The antibody Fv covered a patch of a bacterial FeS cluster biogenesis domain-containing protein made up of a lysine-bearing strand, the glycine-rich loop that follows it, and a neighboring group of tyrosines flanked by an arginine.

Target sequence: MITLTDAAATYIRALLTKKGDHAEFRLSLKKTGCSGYSYAPNVIAQLNDNDICVETDKGLKIYLDSRYTDYLKGLVIDYRDENTMGLKQKRLVFINPNEESRCGCGESFNIEK

Starting Fv: VH: QVQLQQSGPGLVKPSGTLSLTCAVSGASVTDDALWSWVRQSPGRGLEWIGGIDYKGGASYSPSLKSRVTMSVDQPKNQFSLHLTSVTAADTAVYYCARDTYGLDYWGQGTLVTVSS VL: DIQLTQSPSSLSVSVGDRVTITCRASQAIINFLAWYQQKPGKAPKLLLYAASYLQSGVPSRFSGSGSGTDFTLTISSLQPEDFATYYCQHEKLPEFFGGGTKVEIK

The two are predicted to dock like this:
Amino acid sequence: MITLTDAAATYIRALLTKKGDHAEFRLSLKKTGCSGYSYAPNVIAQLNDNDICVETDKGLKIYLDSRYTDYLKGLVIDYRDENTMGLKQKRLVFINPNEESRCGCGESFNIEK
Amino acid sequence: QVQLQQSGPGLVKPSGTLSLTCAVSGASVTDDALWSWVRQSPGRGLEWIGGIDYKGGASYSPSLKSRVTMSVDQPKNQFSLHLTSVTAADTAVYYCARDTYGLDYWGQGTLVTVSS
Amino acid sequence: DIQLTQSPSSLSVSVGDRVTITCRASQAIINFLAWYQQKPGKAPKLLLYAASYLQSGVPSRFSGSGSGTDFTLTISSLQPEDFATYYCQHEKLPEFFGGGTKVEIK
Repeated sequence: MITLTDAAATYIRALLTKKGDHAEFRLSLKKTGCSGYSYAPNVIAQLNDNDICVETDKGLKIYLDSRYTDYLKGLVIDYRDENTMGLKQKRLVFINPNEESRCGCGESFNIEK
Repeated sequence: QVQLQQSGPGLVKPSGTLSLTCAVSGASVTDDALWSWVRQSPGRGLEWIGGIDYKGGASYSPSLKSRVTMSVDQPKNQFSLHLTSVTAADTAVYYCARDTYGLDYWGQGTLVTVSS
Repeated sequence: DIQLTQSPSSLSVSVGDRVTITCRASQAIINFLAWYQQKPGKAPKLLLYAASYLQSGVPSRFSGSGSGTDFTLTISSLQPEDFATYYCQHEKLPEFFGGGTKVEIK
């Protein structure tokens, strides 16, 4: 189960609206040298085979990479100011009860048609 | 298809530096992956040495991290391993490998012997 | 550090047998576990990742299960080409391998 704050849901809806029809929000992980894995949020135009659709309490669908659903269980997604290298900027924040958390905020978006 | 081709000397003197290079074809070192090294010896089995991504983020085995460095050469599409202050205990077959969802492509292996 | 304990360390089996190999982690690792097959003189070959996901090109007689600390690799009907050594591996950094399980002809 994935929880969205109101701020995260508002932000994700805006991204999907900007992308247009058939846009969906997808969450996966990718390998990094820093922490092993970072979050890989994307707005996609085509659904991947075997992704798991999660309907959130905000009426927003999120598609999860099925390989990582056990790790992502109980994740809270927020959108808030984060101080990164002295620069305060809003971004998606991933709060996962299954990790001690360190270097886990991958917010680069890959928008495809 | 993706291929990893290793090169480097197979004999290193004690206290010297072991240096190996892995050339990537069929994929780019700038892909989202961890470019990794694993070694294998009869007494210790498979041992992960470390991995590096193309942005320079690296993680090393706790037992080796004081002696190991890795690098990525994007123009040559290669990545490299350097292990310093070697002893006979570092004699092993060394493999490079790509780690995406597991170590899915491996180099051919290089036997490195540490001997005077 | 996470230790992976494989059992058994070796087994003698016949073609057609159902083979079960276990891997136990010293602490919970969710499903971040991979399985590899290695034949003498060759690099390991990835069989399964994320505990139960079959790598492309791997025969369906290989399957994986488990979560948390206890993981199992199963070969439903052993074929002649399956005599090899099998390793489990923890997939989160720092990575660790199990000690291996040699599957040999009876």

All structures were computed, and each change in binding was inferred from how a structure prediction model rated the variant's interface, not from measurement. Residues are numbered sequentially along each chain, without an antibody numbering scheme. Binder residues carry HC (heavy chain) or LC (light chain), and unprefixed residues belong to the target.

In the starting model, HC D99 and LC E95 formed salt bridges with K31, LC F32 lay among L29, Y37, Y68 and Y71, and HC Y101, LC Y49 and LC Y53 gathered around R67. Each candidate was built from, and compared with, the best design up to that point, called the parent sequence.

The first candidate carried HC G57T in CDR-H2, and predicted binding was improved. Glycine had only grazed G33 and C34, whereas threonine packed against both, probably filling space beside the target's loop. Elsewhere, HC Y101 moved its hydrogen bond from R67 to the L29 backbone, and LC L93 gained contact with S35. The substitution was carried forward.

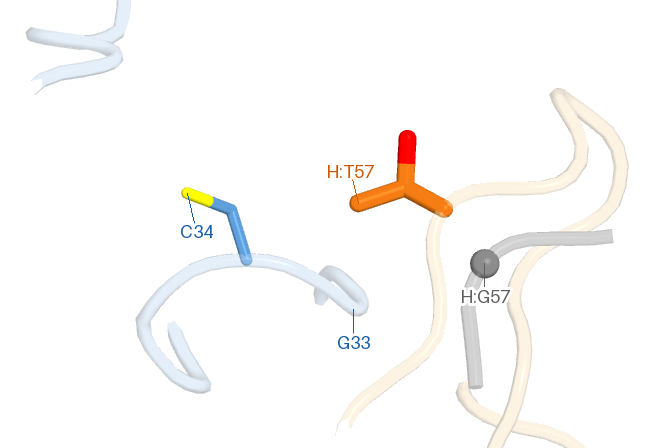
HC G57T beside target G33 and C34, with the old side chain in gray, the new one in orange and target residues in blue. The close-ups each come from a single predicted structure, whose polar contacts are dashed; only those that persist from model to model count as bonds in the text.

The combination of HC D53H, HC A58Y and HC Y101A was strongly disfavored by the calculation. In the parent sequence, HC D53 had hydrogen-bonded to the G33 backbone, HC A58 had skirted G33, and HC Y101 in CDR-H3 had engaged L29, R67 and Y68. The candidate could not be placed reliably on the target. Loss of the tyrosine's ring and hydroxyl was a plausible cause, but was not isolated.

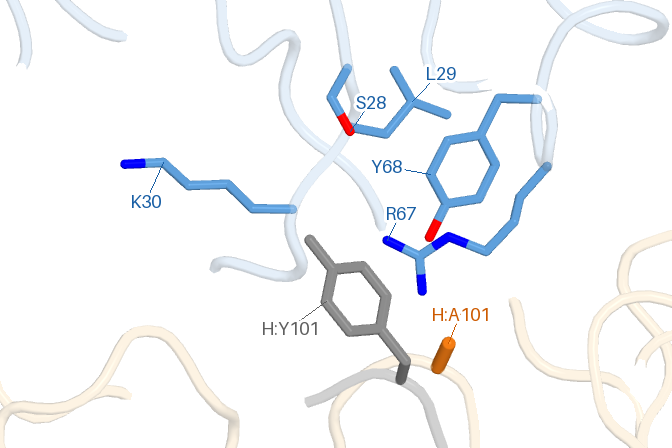
HC Y101A with target S28, L29, K30, R67 and Y68.

Pairing HC T100V in CDR-H3 with LC K92M in CDR-L3 greatly reduced predicted binding. Valine stayed at the edge of K31, as threonine had, and methionine lay against Y37, as lysine had. Although a hydroxyl and a positive charge were removed, the contacts did not account for the drop.

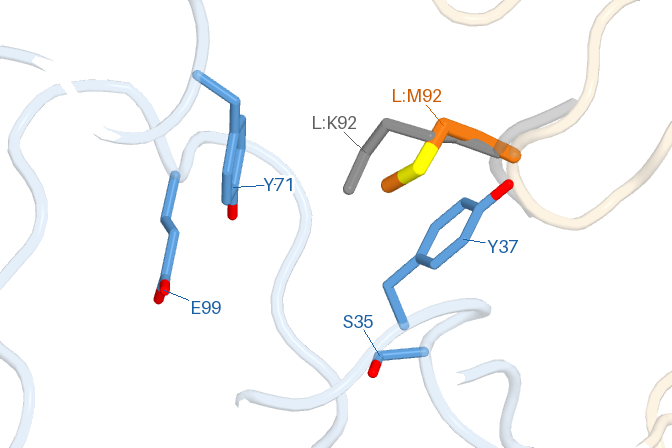
LC K92M near target S35, Y37, Y71 and E99.

With LC K92M alone, predicted binding was again sharply reduced. The lysine had rested on Y37, and the variant gave no dependable structure for comparison. This substitution was therefore enough to cause a large loss in this parent sequence, without the valine.

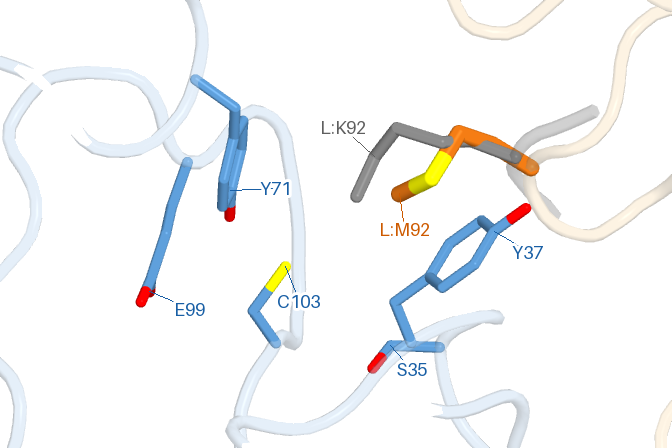
LC K92M shown with target S35, Y37, Y71, E99 and C103.

A candidate bearing HC T100V, LC Y49H and LC Y53W was favored by the calculation. The framework histidine, LC H49, kept the packing against R67 and added a hydrogen bond to it. In CDR-L2, tryptophan gave up the tyrosine's hydrogen bond to the S66 backbone but spread its larger ring over N50, S66 and R67. HC V100 remained peripheral, and HC Y101 gained contact with Y37. A closer fit around R67 may have been responsible, though the three effects were not separated. All three substitutions entered the parent sequence.

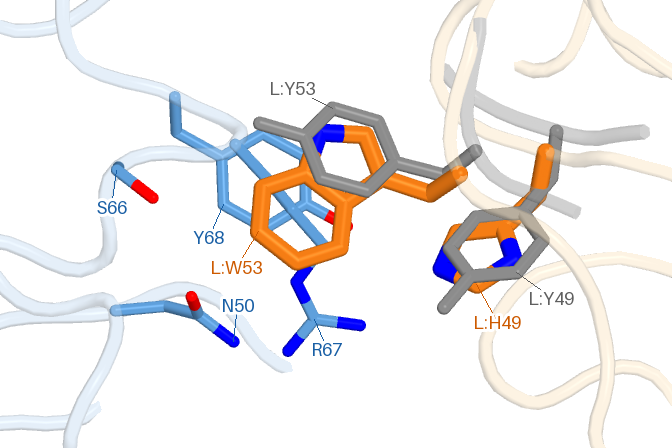
LC Y53W and LC Y49H with target N50, S66, R67 and Y68.

LC K92M together with LC L93N left predicted binding essentially unchanged. Methionine retained Y37 and also reached G36, F109, N110 and I111. Asparagine kept the leucine's contact with S35, lost those with G33 and G36, and hydrogen-bonded through its backbone to N110. These new contacts near the target's C-terminus brought no net advantage, and neither substitution was kept.

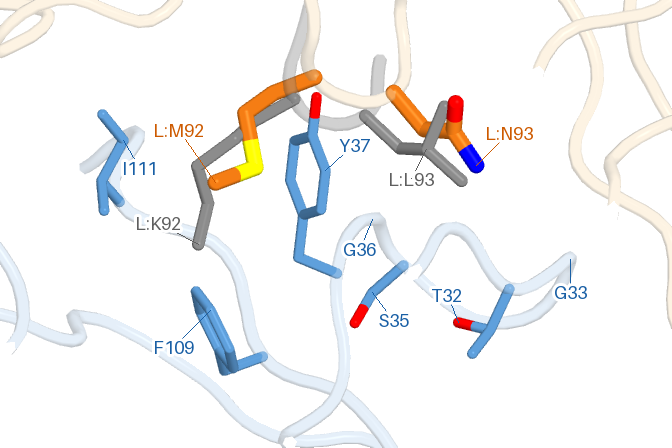
LC L93N and LC K92M with target T32, G33, S35, G36, Y37, F109 and I111.

When HC D32M, HC L34G and HC K55R were introduced, predicted binding was markedly reduced. In CDR-H1, methionine still lay against K30 but could not reproduce the aspartate's salt bridge, and glycine gave up most of the leucine's contact with K31. The arginine reached M85, where the lysine had lacked a steady partner. A looser hold on the two target lysines was a likely explanation.

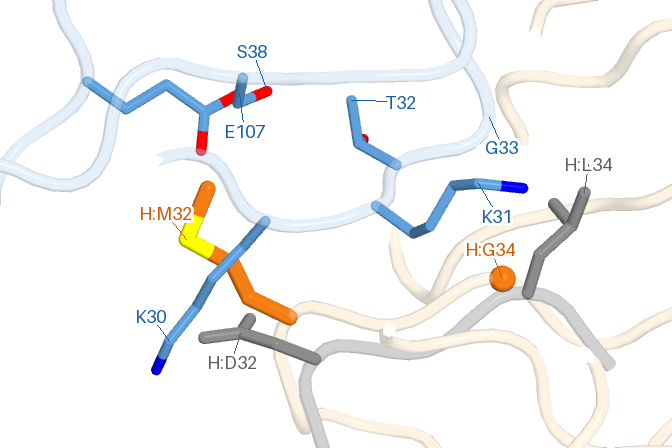
HC D32M and HC L34G with target K30, K31, T32, G33, S38 and E107.

The set LC I30F, LC K92M and LC E95Q was neither favored nor disfavored. Phenylalanine added N98 to the isoleucine's contacts with D70 and Y71, methionine stayed on Y37, and glutamine lost the glutamate's salt bridge to K31. Either that bridge contributed little or the other changes offset its loss. The parent sequence was retained.

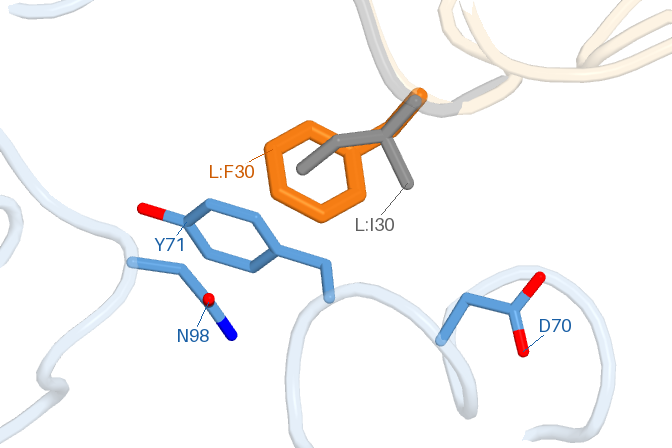
LC I30F beside target D70, Y71 and N98.

For HC T57V with LC K92S and LC L93S, predicted binding was reduced. Valine, similar in shape to threonine, preserved the packing against G33 and C34. LC S92, however, no longer lay on Y37, and LC S93 made no lasting contact where leucine had met G33, S35 and G36. The serines were probably too short to keep CDR-L3 seated on the target.

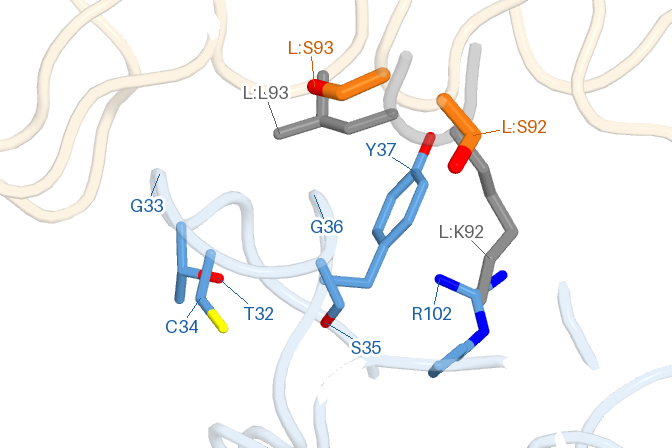
LC L93S and LC K92S with target residues T32 through Y37 and R102.

The adjacent CDR-L1 substitutions LC N31W and LC F32M were heavily disfavored. Asparagine had hydrogen-bonded to the R67 backbone, and phenylalanine had nestled among L29 and the target's tyrosines. The variant's placement was too uncertain to interpret. Tryptophan may have crowded a small polar site, or flexible methionine may have been a poor stand-in for a flat ring.

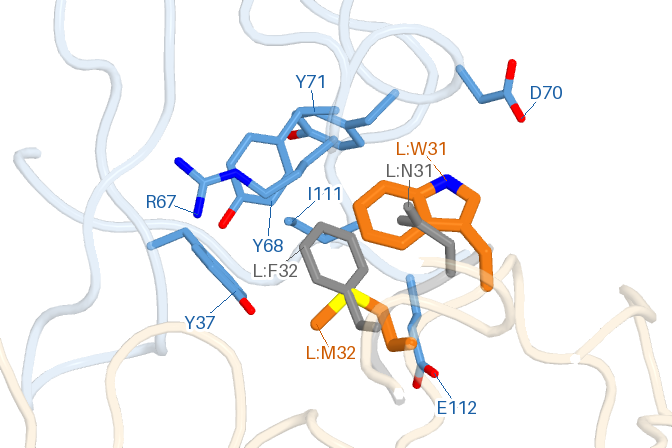
LC F32M and LC N31W with target Y37, R67, Y68, D70, Y71, I111 and E112.

Pairing LC L93N with LC E95Q improved predicted binding. Where leucine had only packed against the loop, asparagine hydrogen-bonded to the backbone of T32, G33 and C34, made a main-chain hydrogen bond with S35, and remained against S35 and G36. Glycine-rich loops leave their peptide groups accessible, which plausibly suited an amide side chain. Glutamine again gave up the salt bridge to K31. Each substitution had appeared earlier in a neutral combination, so neither could be credited alone, and both were carried forward.

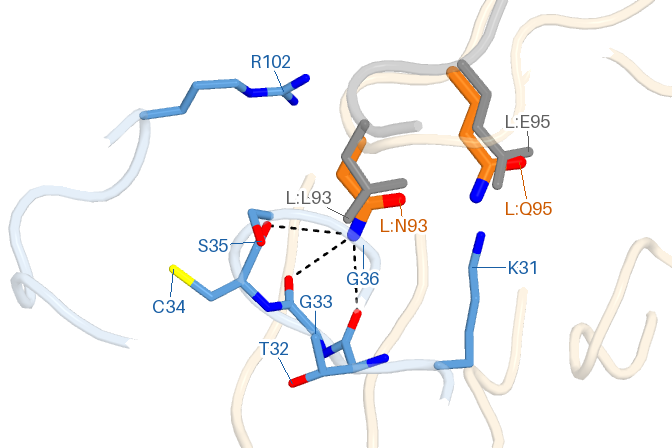
LC L93N and LC E95Q with target residues K31 through G36 and R102.

Introducing HC S59Y and LC E91Y caused a large reduction in predicted binding. The serine had sat at the margin of G33 and C34, and the glutamate had hydrogen-bonded to K31 through its backbone. No reliable arrangement of the complex emerged, so crowding of the loop by one or both rings remained a conjecture.

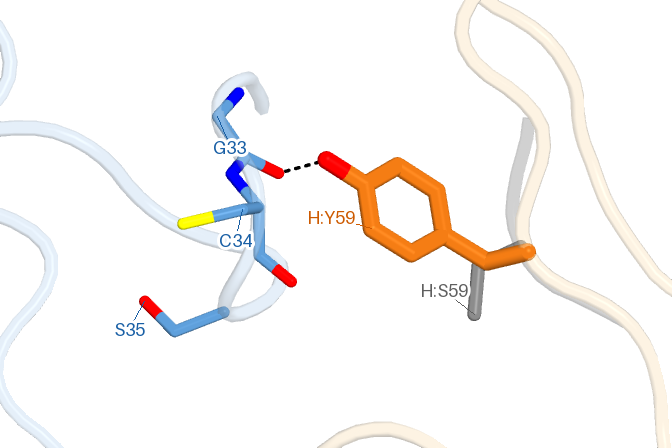
HC S59Y next to target G33, C34 and S35.

With HC L103F and LC I30F, predicted binding stayed about level. HC position 103 in CDR-H3 had no stable target contact with either side chain. LC F30 again extended to N98, and HC S59 gained a main-chain hydrogen bond with G33, but these additions did not displace the parent sequence.

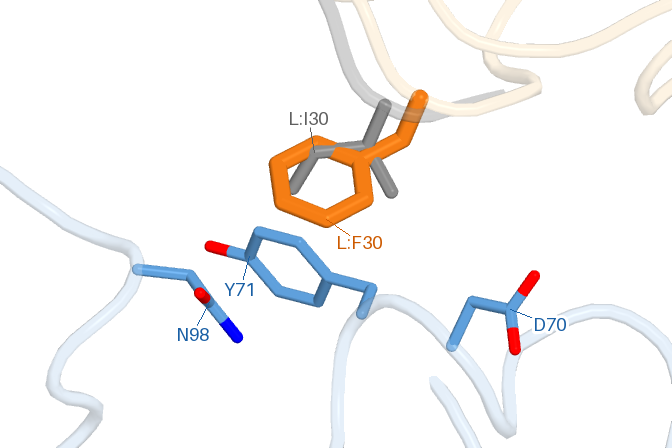
LC I30F with target D70, Y71 and N98.

A candidate combining HC D53Y, LC A50P and LC K92Y was strongly disfavored by the calculation. HC Y53 packed against T32 and G33 in place of the aspartate's hydrogen bond, and proline pressed closer to R67 than alanine had. LC K92, which in this parent sequence both lay on Y37 and formed a salt bridge with E99, gave way to a tyrosine contacting I111 and E112. The Fv shifted, losing packing between HC D32 and K30, HC T57 and G33, and HC D99 and K31. New contacts, including a salt bridge from LC E91 to K31, apparently did not compensate.

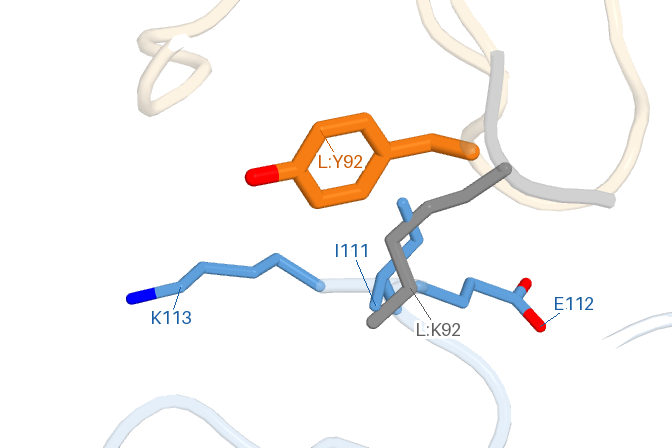
LC K92Y with target I111, E112 and K113, with the old binder superimposed on the new pose.

HC S59P plus LC F32L reduced predicted binding substantially. Proline, like serine, only brushed G33 and C34. Leucine kept Y37, Y68 and Y71 but no longer reached L29. Contacts from HC L34 to K31, HC Y101 to Y37 and LC N93 to T32 also disappeared. An underfilled aromatic site could explain this, although proline might also have strained the CDR-H2 backbone.

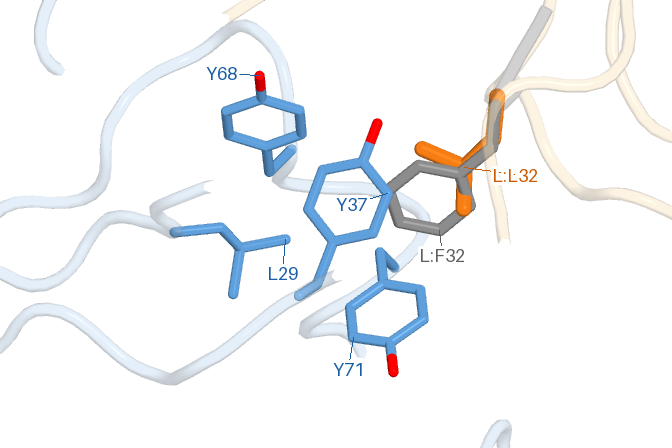
LC F32L among target L29, Y37, Y68 and Y71.

LC I30F and LC K92M together made no appreciable difference to predicted binding and were not adopted. Phenylalanine picked up N98, while methionine kept Y37, added S35 and forfeited the E99 salt bridge. The contrast with the early loss from LC K92M suggested that its cost depended on the surrounding sequence.

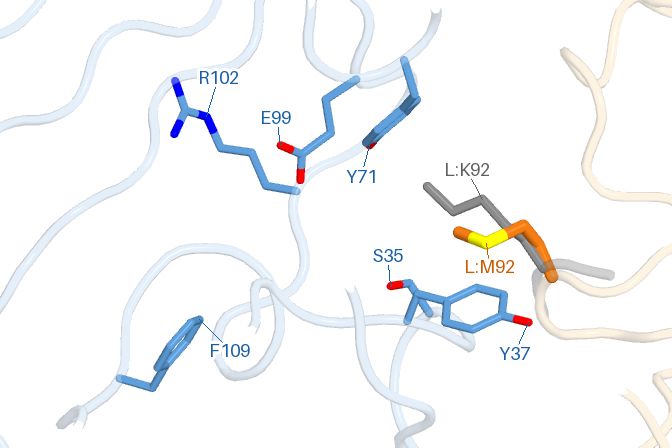
LC K92M with target S35, Y37, Y71, E99, R102 and F109.

After HC V29I was combined with LC I30F, predicted binding was effectively unchanged. Neither side chain at HC position 29 engaged the target consistently. The contact from LC F30 to N98 and the main-chain bond from HC S59 to G33 reappeared, again without evident benefit, and the parent sequence stood.

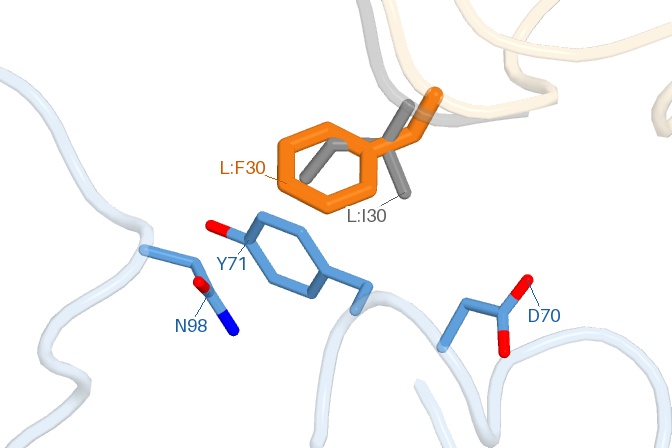
LC I30F alongside target D70, Y71 and N98.

The single substitution HC V100Y was roughly neutral in the calculation and was not retained. Valine had lightly contacted K31 and Y37, and the much larger tyrosine merely skimmed K31. Y37 lost contact with HC Y101 and gained it with LC E91, consistent with a small rearrangement around a peripheral position.

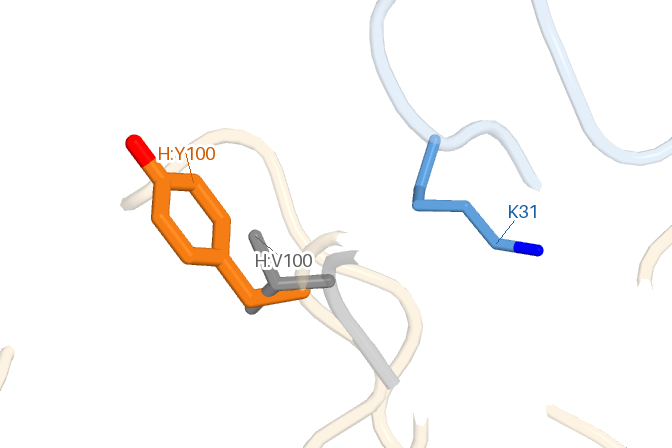
HC V100Y near target K31.

The best design overall was thus the candidate that added LC L93N and LC E95Q to HC G57T, HC T100V, LC Y49H and LC Y53W. Its predicted binding was greatly improved over that of the starting Fv, and its interface was modelled with moderate confidence.

Final Fv: VH: QVQLQQSGPGLVKPSGTLSLTCAVSGASVTDDALWSWVRQSPGRGLEWIGGIDYKGTASYSPSLKSRVTMSVDQPKNQFSLHLTSVTAADTAVYYCARDVYGLDYWGQGTLVTVSS VL: DIQLTQSPSSLSVSVGDRVTITCRASQAIINFLAWYQQKPGKAPKLLLHAASWLQSGVPSRFSGSGSGTDFTLTISSLQPEDFATYYCQHEKNPQFFGGGTKVEIK

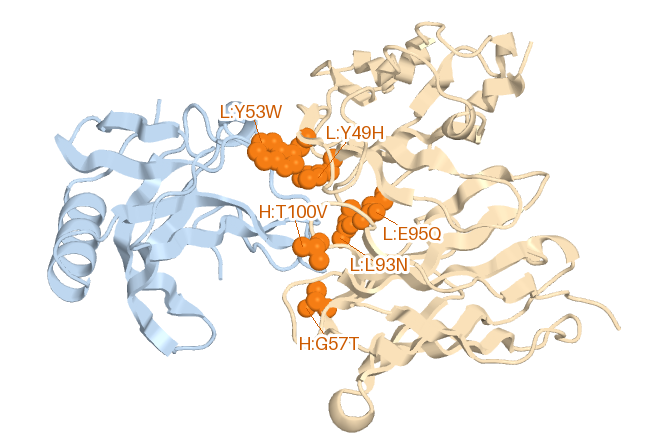
The whole final complex, with the target in pale blue, the binder in pale orange and side chains that differ from the start as orange spheres.

Taken together, the predictions favored a binder that matched three features of this target. At the lysine-bearing strand, they favored acidic side chains at HC 32 and HC 99 to pair with K30 and K31, with HC L34 packed alongside, while the charge at LC 95 was dispensable. At the glycine-rich loop, they favored compact side chains, with HC D53 and LC N93 hydrogen-bonding to the exposed backbone and HC T57 packing against it. The asparagine formed its network when accompanied by LC Q95. Around the tyrosines and R67, the preferred designs had aromatic rings at LC 32 and HC 101, a small amide at LC 31, and LC H49 with LC W53 against the arginine. Lysine at LC 92, spanning Y37 and E99, was the safest choice there, since methionine was tolerated only in some backgrounds.

The predictions argued against combinations that removed the central aromatic rings, stripped the CDR-H1 contacts to the lysines, shortened LC 92 and LC 93 to serine, or placed bulky rings near the loop at HC 53, HC 59 or LC 91, although these changes were tested only in groups. Extra bulk at LC 30, HC 29, HC 100 or HC 103, at or beyond the rim of the interface, offered no predicted gain.